# Reading a binder interface, swap by swap

A tryptophan, the bulkiest of side chains, sits among acidic, basic and other aromatic residues on a largely helical surface of the target, a DUF222 domain-containing protein from Actinomycetes. Its designed partner is a 77-residue minibinder. All structures and binding effects here are computed, not measured.

Target sequence (possibly one domain of the protein): MKIGLALRELHRSETDLTHDLMQAGERHKADHEIFYVANDLAAWSRKHVVEIARIAGNYGEHLDPDVASELTLMEKIREKGGQMLGRDASAGLLLLRDLRHILMQATGVSADWEMIGQAAQGIRHQDLLAVTERCHPETLRQSRWANSMIKESSTQILIS

Starting binder: SLEDDADLRRLLALMQEALKTSPSIAERMSEETRRAYVAFYASGPGYSAESYARRFARLLEVYGPDDLDRAFERRFR

Predicted complex (target, then binder):
Amino acid sequence: MKIGLALRELHRSETDLTHDLMQAGERHKADHEIFYVANDLAAWSRKHVVEIARIAGNYGEHLDPDVASELTLMEKIREKGGQMLGRDASAGLLLLRDLRHILMQATGVSADWEMIGQAAQGIRHQDLLAVTERCHPETLRQSRWANSMIKESSTQILIS
Amino acid sequence: SLEDDADLRRLLALMQEALKTSPSIAERMSEETRRAYVAFYASGPGYSAESYARRFARLLEVYGPDDLDRAFERRFR
């Protein structure tokens, strides 16, 4: 059923969003808001991945409930962040790039939750609808945080 | 820095002004929790009193009144 294919794509998108938020938090951890909020938001997406993997079994999809280990992710962040900061002049431009990417990803995930929620109503799958009702509002908060951080950060960074 | 008692009082007043839009969390936050939040977030590099108020208002918007208090306690209990 095509709902299973949509859940597989949503699983990939939420997994990517989890990693993107953890990477942003670690890369910009000198800003305490970014470090703590991005990690909280990553945990929300990690929870979403668990819920998606569980419910996708009803549609014949066998998806991994676990996001990649924190140690492996932190290794990648340290290597990439160190090279980027050592080569480029602006940690601020890196922050705006990361926030833009998170905003785009969270907006796409929100659209996928809307599609899944509509399908769940149409076939009366109450468990899937309940998953959507728990997860979609958290995705919207993720997108709002990224947008608000862009609003807070853009002027000082771009006019410097 | 929050070493100056006048600076601490100023930041707490800015927090109280921001909390007018979120009465339920204002009611639930103890003075000790508010002081700890001010000390922790305002002690970071590059903070100013002006940026503190904007950051705190953003946290209220993102978490909402019910989630912000729990997020703060999870982090610093």

Every swap is in the binder. Each variant is built on and compared with the working design, the best one so far.

## 1. Y63R

Q: How does predicted affinity change with Y63R?

A: It falls. Y63, in helix 4, hydrogen-bonds to target D40 and rests against D40 and W44. Arginine could in principle pair with the aspartate, but the variant cannot be docked reliably. Positive charge seems a poor substitute for a ring bearing a hydroxyl.

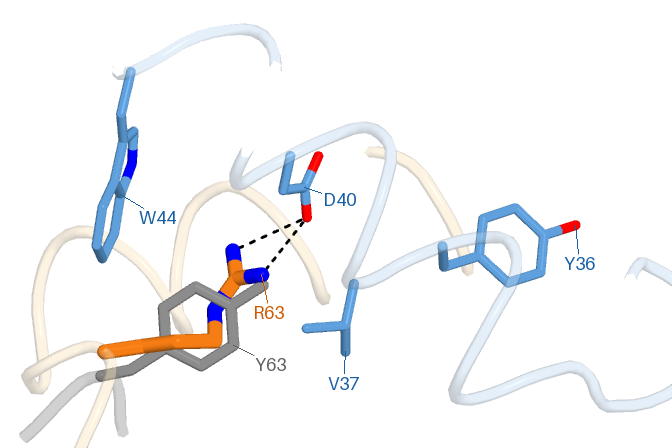
Y63R near target Y36, V37, D40 and W44, with the old side chain gray, the new one orange and target residues blue. Throughout, dashed lines are the polar contacts of just the one model drawn; only those that persist from model to model count as bonds in the text.

## 2. R58S/L59F/V62A

Q: Is R58S/L59F/V62A predicted to improve binding, or is it a liability?

A: It's a predicted liability. In helix 4, R58 forms salt bridges with target E33 and E152 and lies along W145, S148 and M149. L59 grazes target E33 and V37, and V62 leans on W145. The variant's placement is uncertain. Shortening both side chains at W145 plausibly hurts, though the bulkier F59 may contribute.

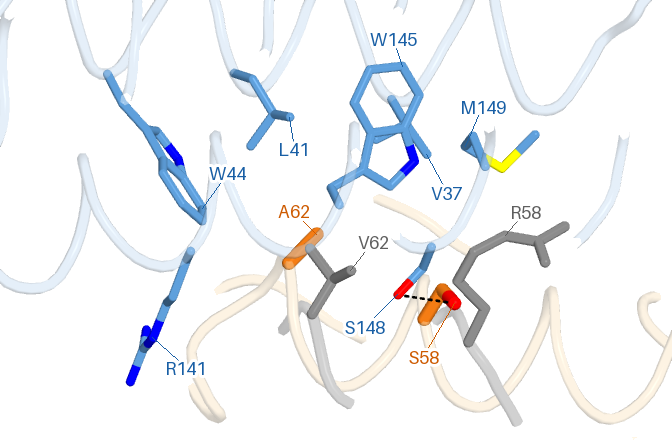
R58S and V62A near target W44, W145, S148 and M149.

## 3. R58K/L59M/R75K

Q: Claim: R58K/L59M/R75K and the working design are predicted to bind about equally. True or false?

A: False; the variant is predicted to bind worse. R75, in helix 5, pairs with target D40, lies against Y36 and hydrogen-bonds to its backbone. Lysine keeps the charge at 58 and 75 but lacks arginine's flat, hydrogen-bond-rich tip, while M59 adds flexibility. No dependable complex emerges, and no single swap can be blamed.

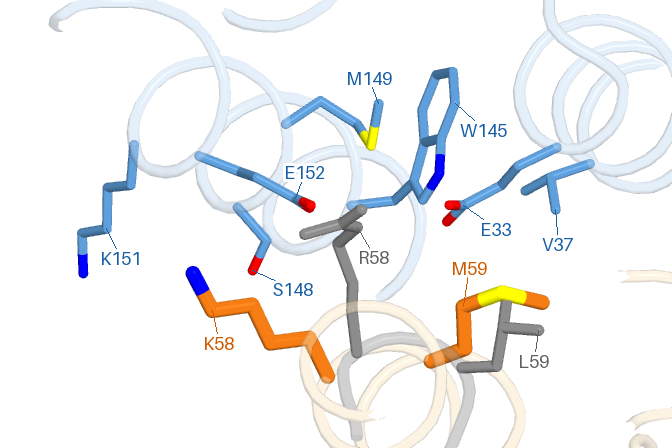
R58K and L59M near target E33, V37, W145 and E152.

## 4. R70E

Q: Predicted gain, loss or no change from R70E?

A: Essentially no change. Neither side chain makes lasting contact with the target from this helix 5 position, which may explain why reversing the charge is tolerated.

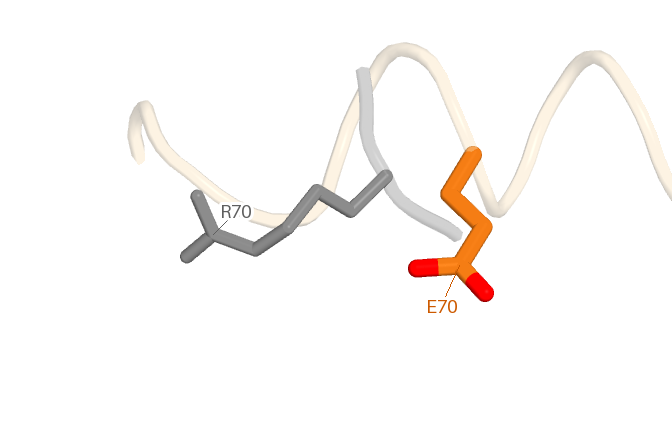
R70E, with no target residue near enough to draw.

## 5. R55V/R58K/R75E

Q: Should R55V/R58K/R75E be considered a predicted gain-of-binding variant?

A: No, it loses predicted binding. R55, in helix 4, forms salt bridges with target D31 and E33, which valine cannot do. R58 again becomes lysine, and E75 puts an acid where arginine met target D40. The docking is unreliable, but lost charge complementarity is a reasonable inference.

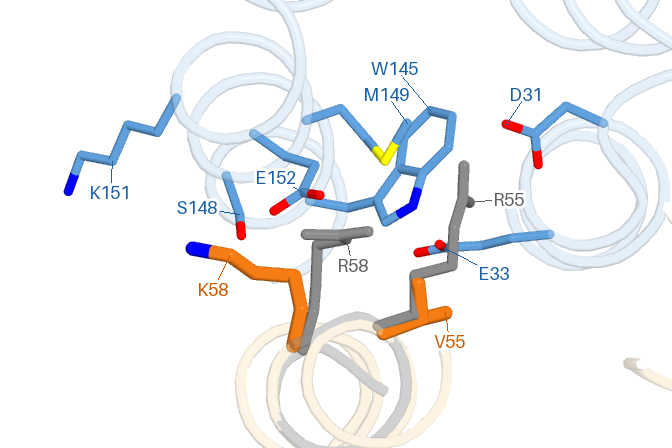
R58K and R55V near target D31, E33, W145 and E152, with the variant overlaid on the earlier design's pose.

## 6. R75K

Q: What happens to predicted affinity with R75K?

A: It holds roughly steady. The variant's position on the target is uncertain, so whether lysine inherits arginine's contacts with target Y36 and D40 is unknown. The result tentatively points to R58K or L59M as the trouble in variant 3.

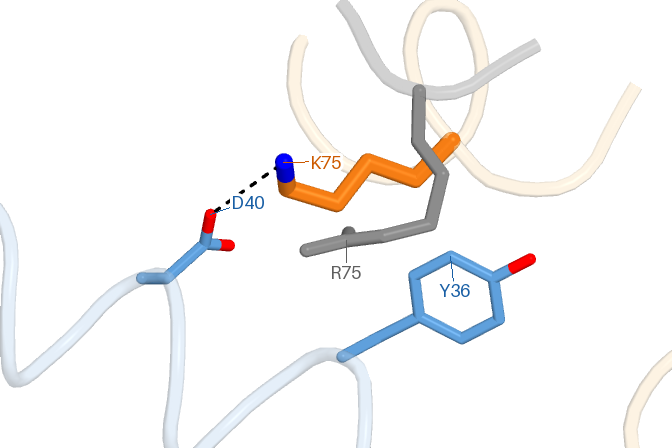
R75K beside target Y36 and D40.

## 7. R55Q/Y63W/R74Q

Q: Does R55Q/Y63W/R74Q improve predicted binding, or is it a liability?

A: It's a liability in the prediction. Q55 lacks the charge that paired with target D31 and E33, and W63 is larger than tyrosine and lacks the hydroxyl for target D40. R74, in helix 5, only brushes D40 before the swap. Without a trustworthy complex, these effects cannot be separated.

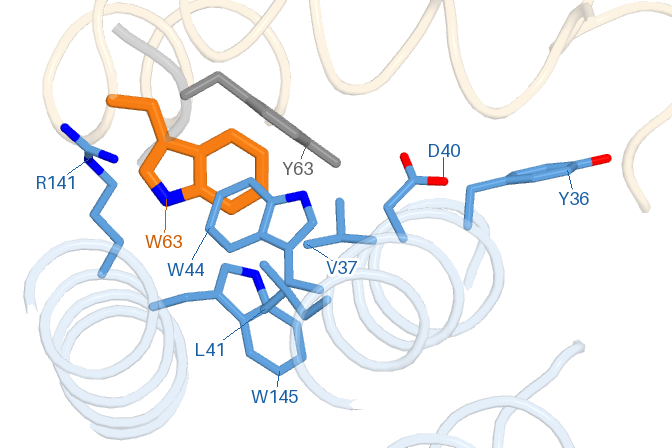
Y63W near target V37, D40, W44 and W145.

## 8. G44T/P45A/R75Q

Q: Claim: G44T/P45A/R75Q and the working design have about equal predicted affinity. True or false?

A: False; the variant is predicted to bind far better and becomes the working design, carrying all three swaps forward. Q75 stays against target Y36 but trades arginine's D40 salt bridge and Y36 hydrogen bond for a backbone hydrogen bond with target H32. Loop residues G44 and P45 skimmed target H32 and A30; their replacements make no lasting contact.

Elsewhere, binder F76 settles against H32, and binder R74 now pairs with D40. Binder F40 leaves target Y36, binder Y41 leaves E33, and binder D67 loses its salt bridge with R141. The interface appears to resettle, through the glutamine, a reshaped loop or both.

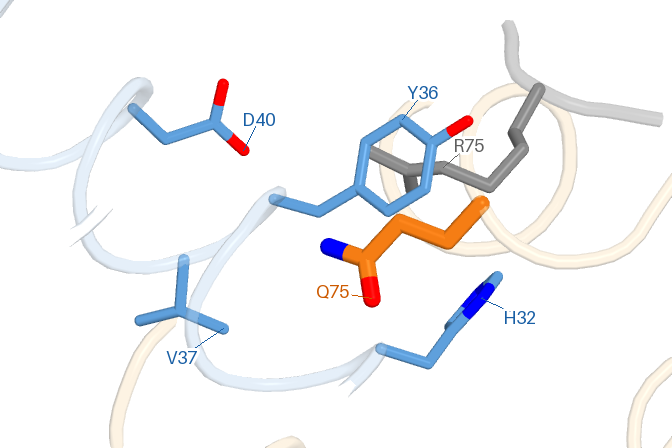
R75Q near target H32, Y36, V37 and D40, with the earlier binder overlaid on the variant's pose.

## 9. R55K/E61K/R74M

Q: Gain, loss or no change in predicted binding from R55K/E61K/R74M?

A: A large loss. K55 touches target E33 but forms neither of arginine's salt bridges. M74 gives up the D40 salt bridge to lie against target Y36 and V37. Position 61, in helix 4, grazes target R141 before and after.

Binder F40 also leaves H32, and binder R58 loses W145 and its hydrogen bond to S148. New contacts, including binder R70 with target D40 and binder R77 with Y36, apparently do not compensate.

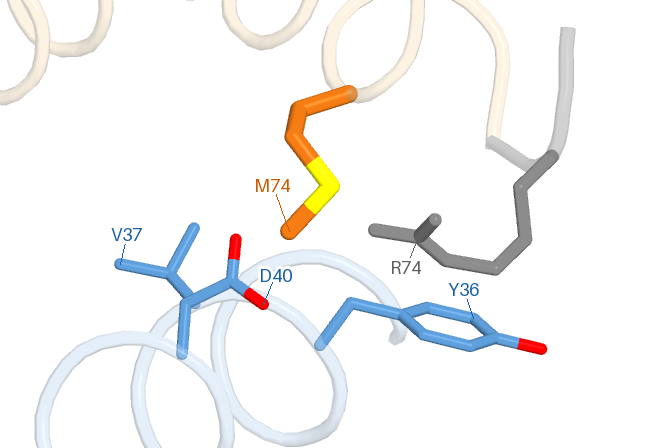
R74M near target Y36, V37 and D40, with the earlier binder overlaid on the variant's pose.

## 10. E3N

Q: Does E3N count as a predicted gain-of-binding variant?

A: No, predicted binding drops sharply. Position 3, in helix 1, has no persistent target contact as either glutamate or asparagine. The contacts do not explain this result.

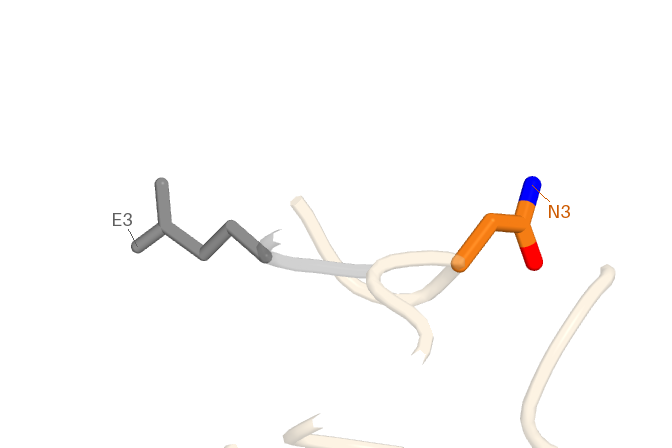
E3N, with the earlier binder overlaid on the variant's pose and no target residue within drawing range.

## 11. R55D/R74Q/Q75L

Q: What change in predicted affinity results from R55D/R74Q/Q75L?

A: It falls steeply. D55 brings negative charge to where arginine met target D31 and E33, and Q74 cannot form a salt bridge with D40. L75 removes the amide from the residue that meets H32 and Y36. Repulsion at 55 is plausible, but the swaps come together and the docking is unresolved.

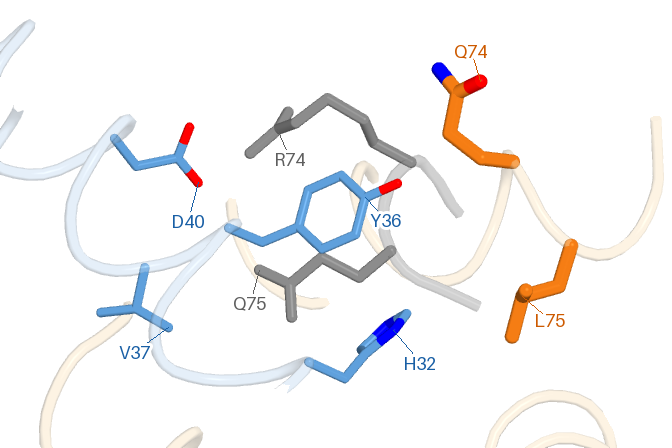
Q75L and R74Q near target H32, Y36 and D40, with the variant overlaid on the earlier design's pose.

## 12. R55K/E61D/F76L

Q: Is R55K/E61D/F76L expected to improve binding, or is it a liability?

A: It's a major predicted liability. K55 again touches target E33 without the salt bridges, and L76, in helix 5, loses phenylalanine's contact with target H32. D61 gains a salt bridge with target R144, but binder F40 leaves H32 and binder R58 loses its S148 hydrogen bond. The pattern shared with variant 9 suggests that lysine cannot stand in for R55, though that swap is never isolated.

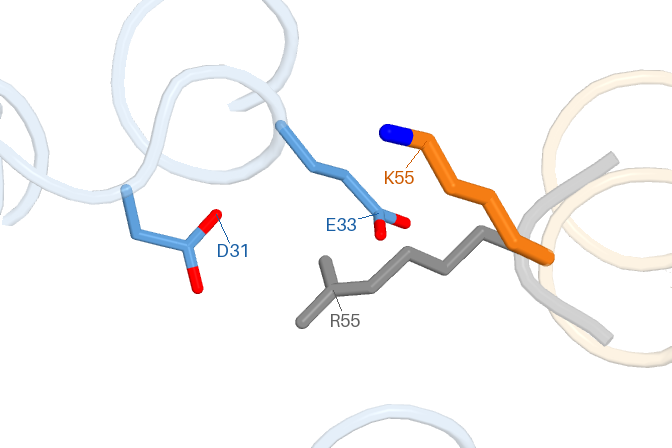
R55K beside target D31 and E33.

## 13. F40V

Q: Claim: F40V and the working design are expected to bind about equally. True or false?

A: False; the variant is predicted to bind far worse. F40, in helix 3, rests on target H32, and the shorter valine does not. Binder F76 also leaves H32, binder R55 loses D31, and binder R58 loses its S148 hydrogen bond. The ring may help position the whole interface.

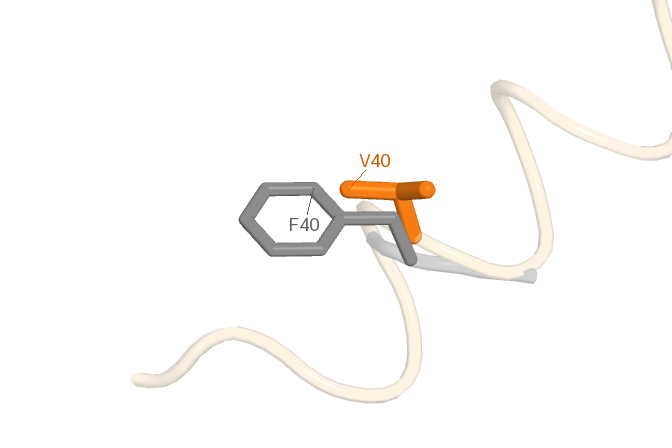
F40V, with the earlier binder overlaid on the variant's pose and no target residue close enough to show.

## 14. E61R

Q: Is the prediction for E61R a gain, a loss or no change?

A: A large loss. E61 only grazes target R141, but target R144 is also nearby, so arginine would face like charges. Repulsion is a reasonable guess, and it fits the salt bridge made by D61 in variant 12, although this variant cannot be placed with confidence.

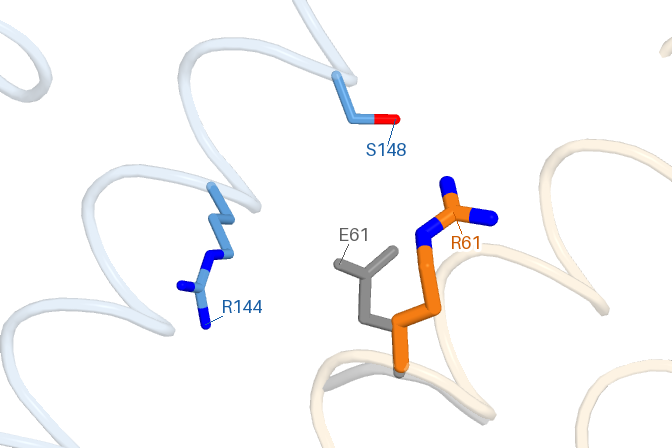
E61R near target R144 and S148.

## 15. R54H/L59A/F76W

Q: Should R54H/L59A/F76W be considered a gain in predicted binding?

A: No, it loses heavily. In helix 4, R54 pairs with target E152 and L59 now sits against target E33. Histidine is shorter than arginine and mostly uncharged, alanine offers little surface, and W76 enlarges the ring that met target H32. No reliable complex shows which matters most.

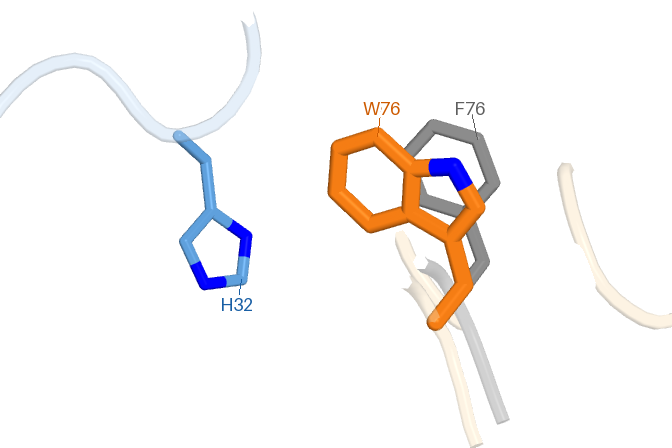
F76W beside target H32.

## 16. F40I

Q: How does predicted affinity respond to F40I?

A: It falls sharply. Like valine, isoleucine fails to hold target H32; binder F76 again leaves H32, and binder R55 loses D31. Binder Q75 also slips off target Y36. Together, the two swaps suggest that this position needs a ring's reach and flat face as well as hydrophobicity.

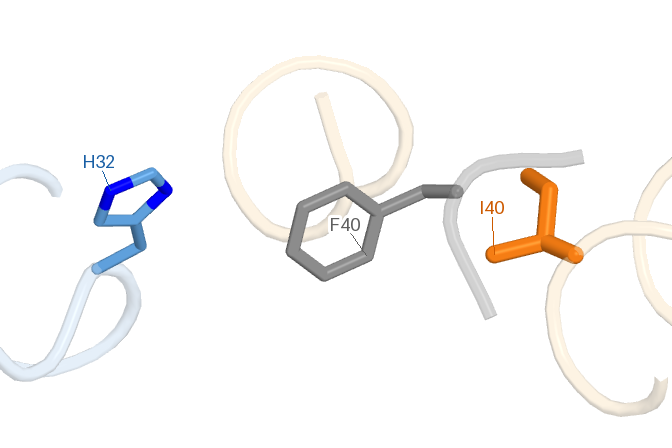
F40I beside target H32.

## 17. T33S

Q: Does T33S improve modelled binding, or is it a liability?

A: It improves predicted binding, and the variant becomes the working design. Position 33, in helix 3, makes no sustained target contact with or without threonine's methyl group. The contacts offer no explanation, so any effect is presumably indirect.

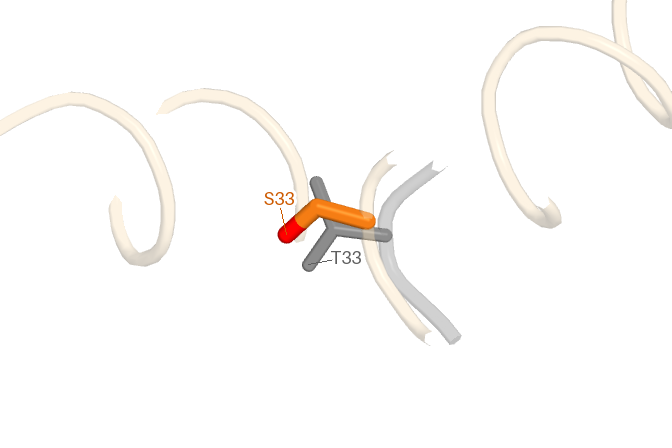
T33S, with no target residue near enough to draw.

## 18. E73R

Q: Claim: E73R and the working design are predicted to bind about equally. True or false?

A: False; the variant is predicted to bind far worse. Neither side chain engages the target from this helix 5 position, and binder Q75 even gains a hydrogen bond to target D40. The contacts leave the loss unexplained.

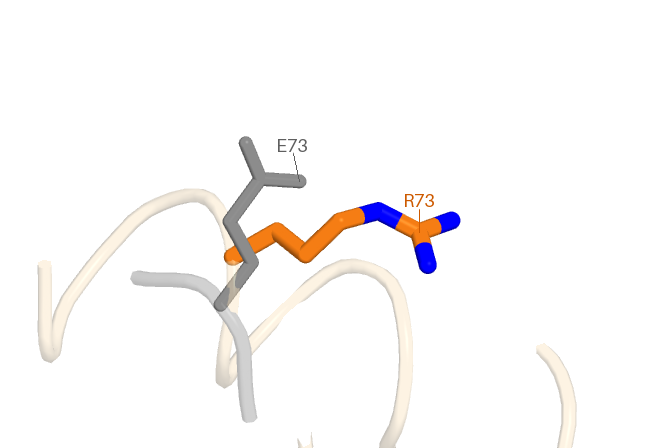
E73R, with no target residue within drawing range.

## The resulting design

The best design is variant 17, carrying T33S/G44T/P45A/R75Q. It is predicted to bind far better than the start, and its interface is modelled with confidence.

Final binder: SLEDDADLRRLLALMQEALKTSPSIAERMSEESRRAYVAFYASTAGYSAESYARRFARLLEVYGPDDLDRAFERQFR

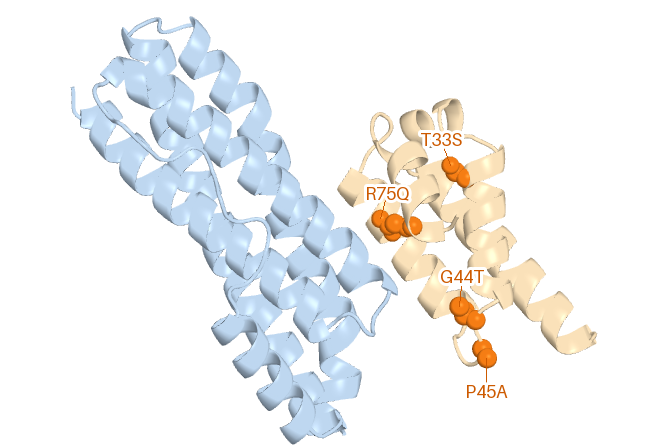
The final complex, with the target pale blue, the binder pale orange and side chains that differ from the start as orange spheres.

## What this target asks of a binder

The predictions favor arginines facing the target's acids: binder R54 at E152, R55 at D31 and E33, R58 at E33 and E152, and R74 at D40. R58 also lies along target W145 and M149 and hydrogen-bonds to S148. These arginines are replaced only in combined swaps, so their individual weights are uncertain. Binder position 61 appears to suit an acid, which can pair with target R144.

Single swaps support two aromatic residues: binder F40 against target H32, and binder Y63 against target V37, D40 and W44, hydrogen-bonding to D40. Binder L59 and V62 add nonpolar side chains against target E33 and W145. Binder Q75 meets target H32 and Y36, though its benefit cannot be separated from the two loop swaps.

The predictions argue against branched aliphatic residues at binder position 40, arginine at 61 or 63 and, less certainly, lysine at 55 or 58. They also warn against assuming that positions without target contacts are free to change: T33S improves predicted binding, while E3N and E73R sharply weaken it.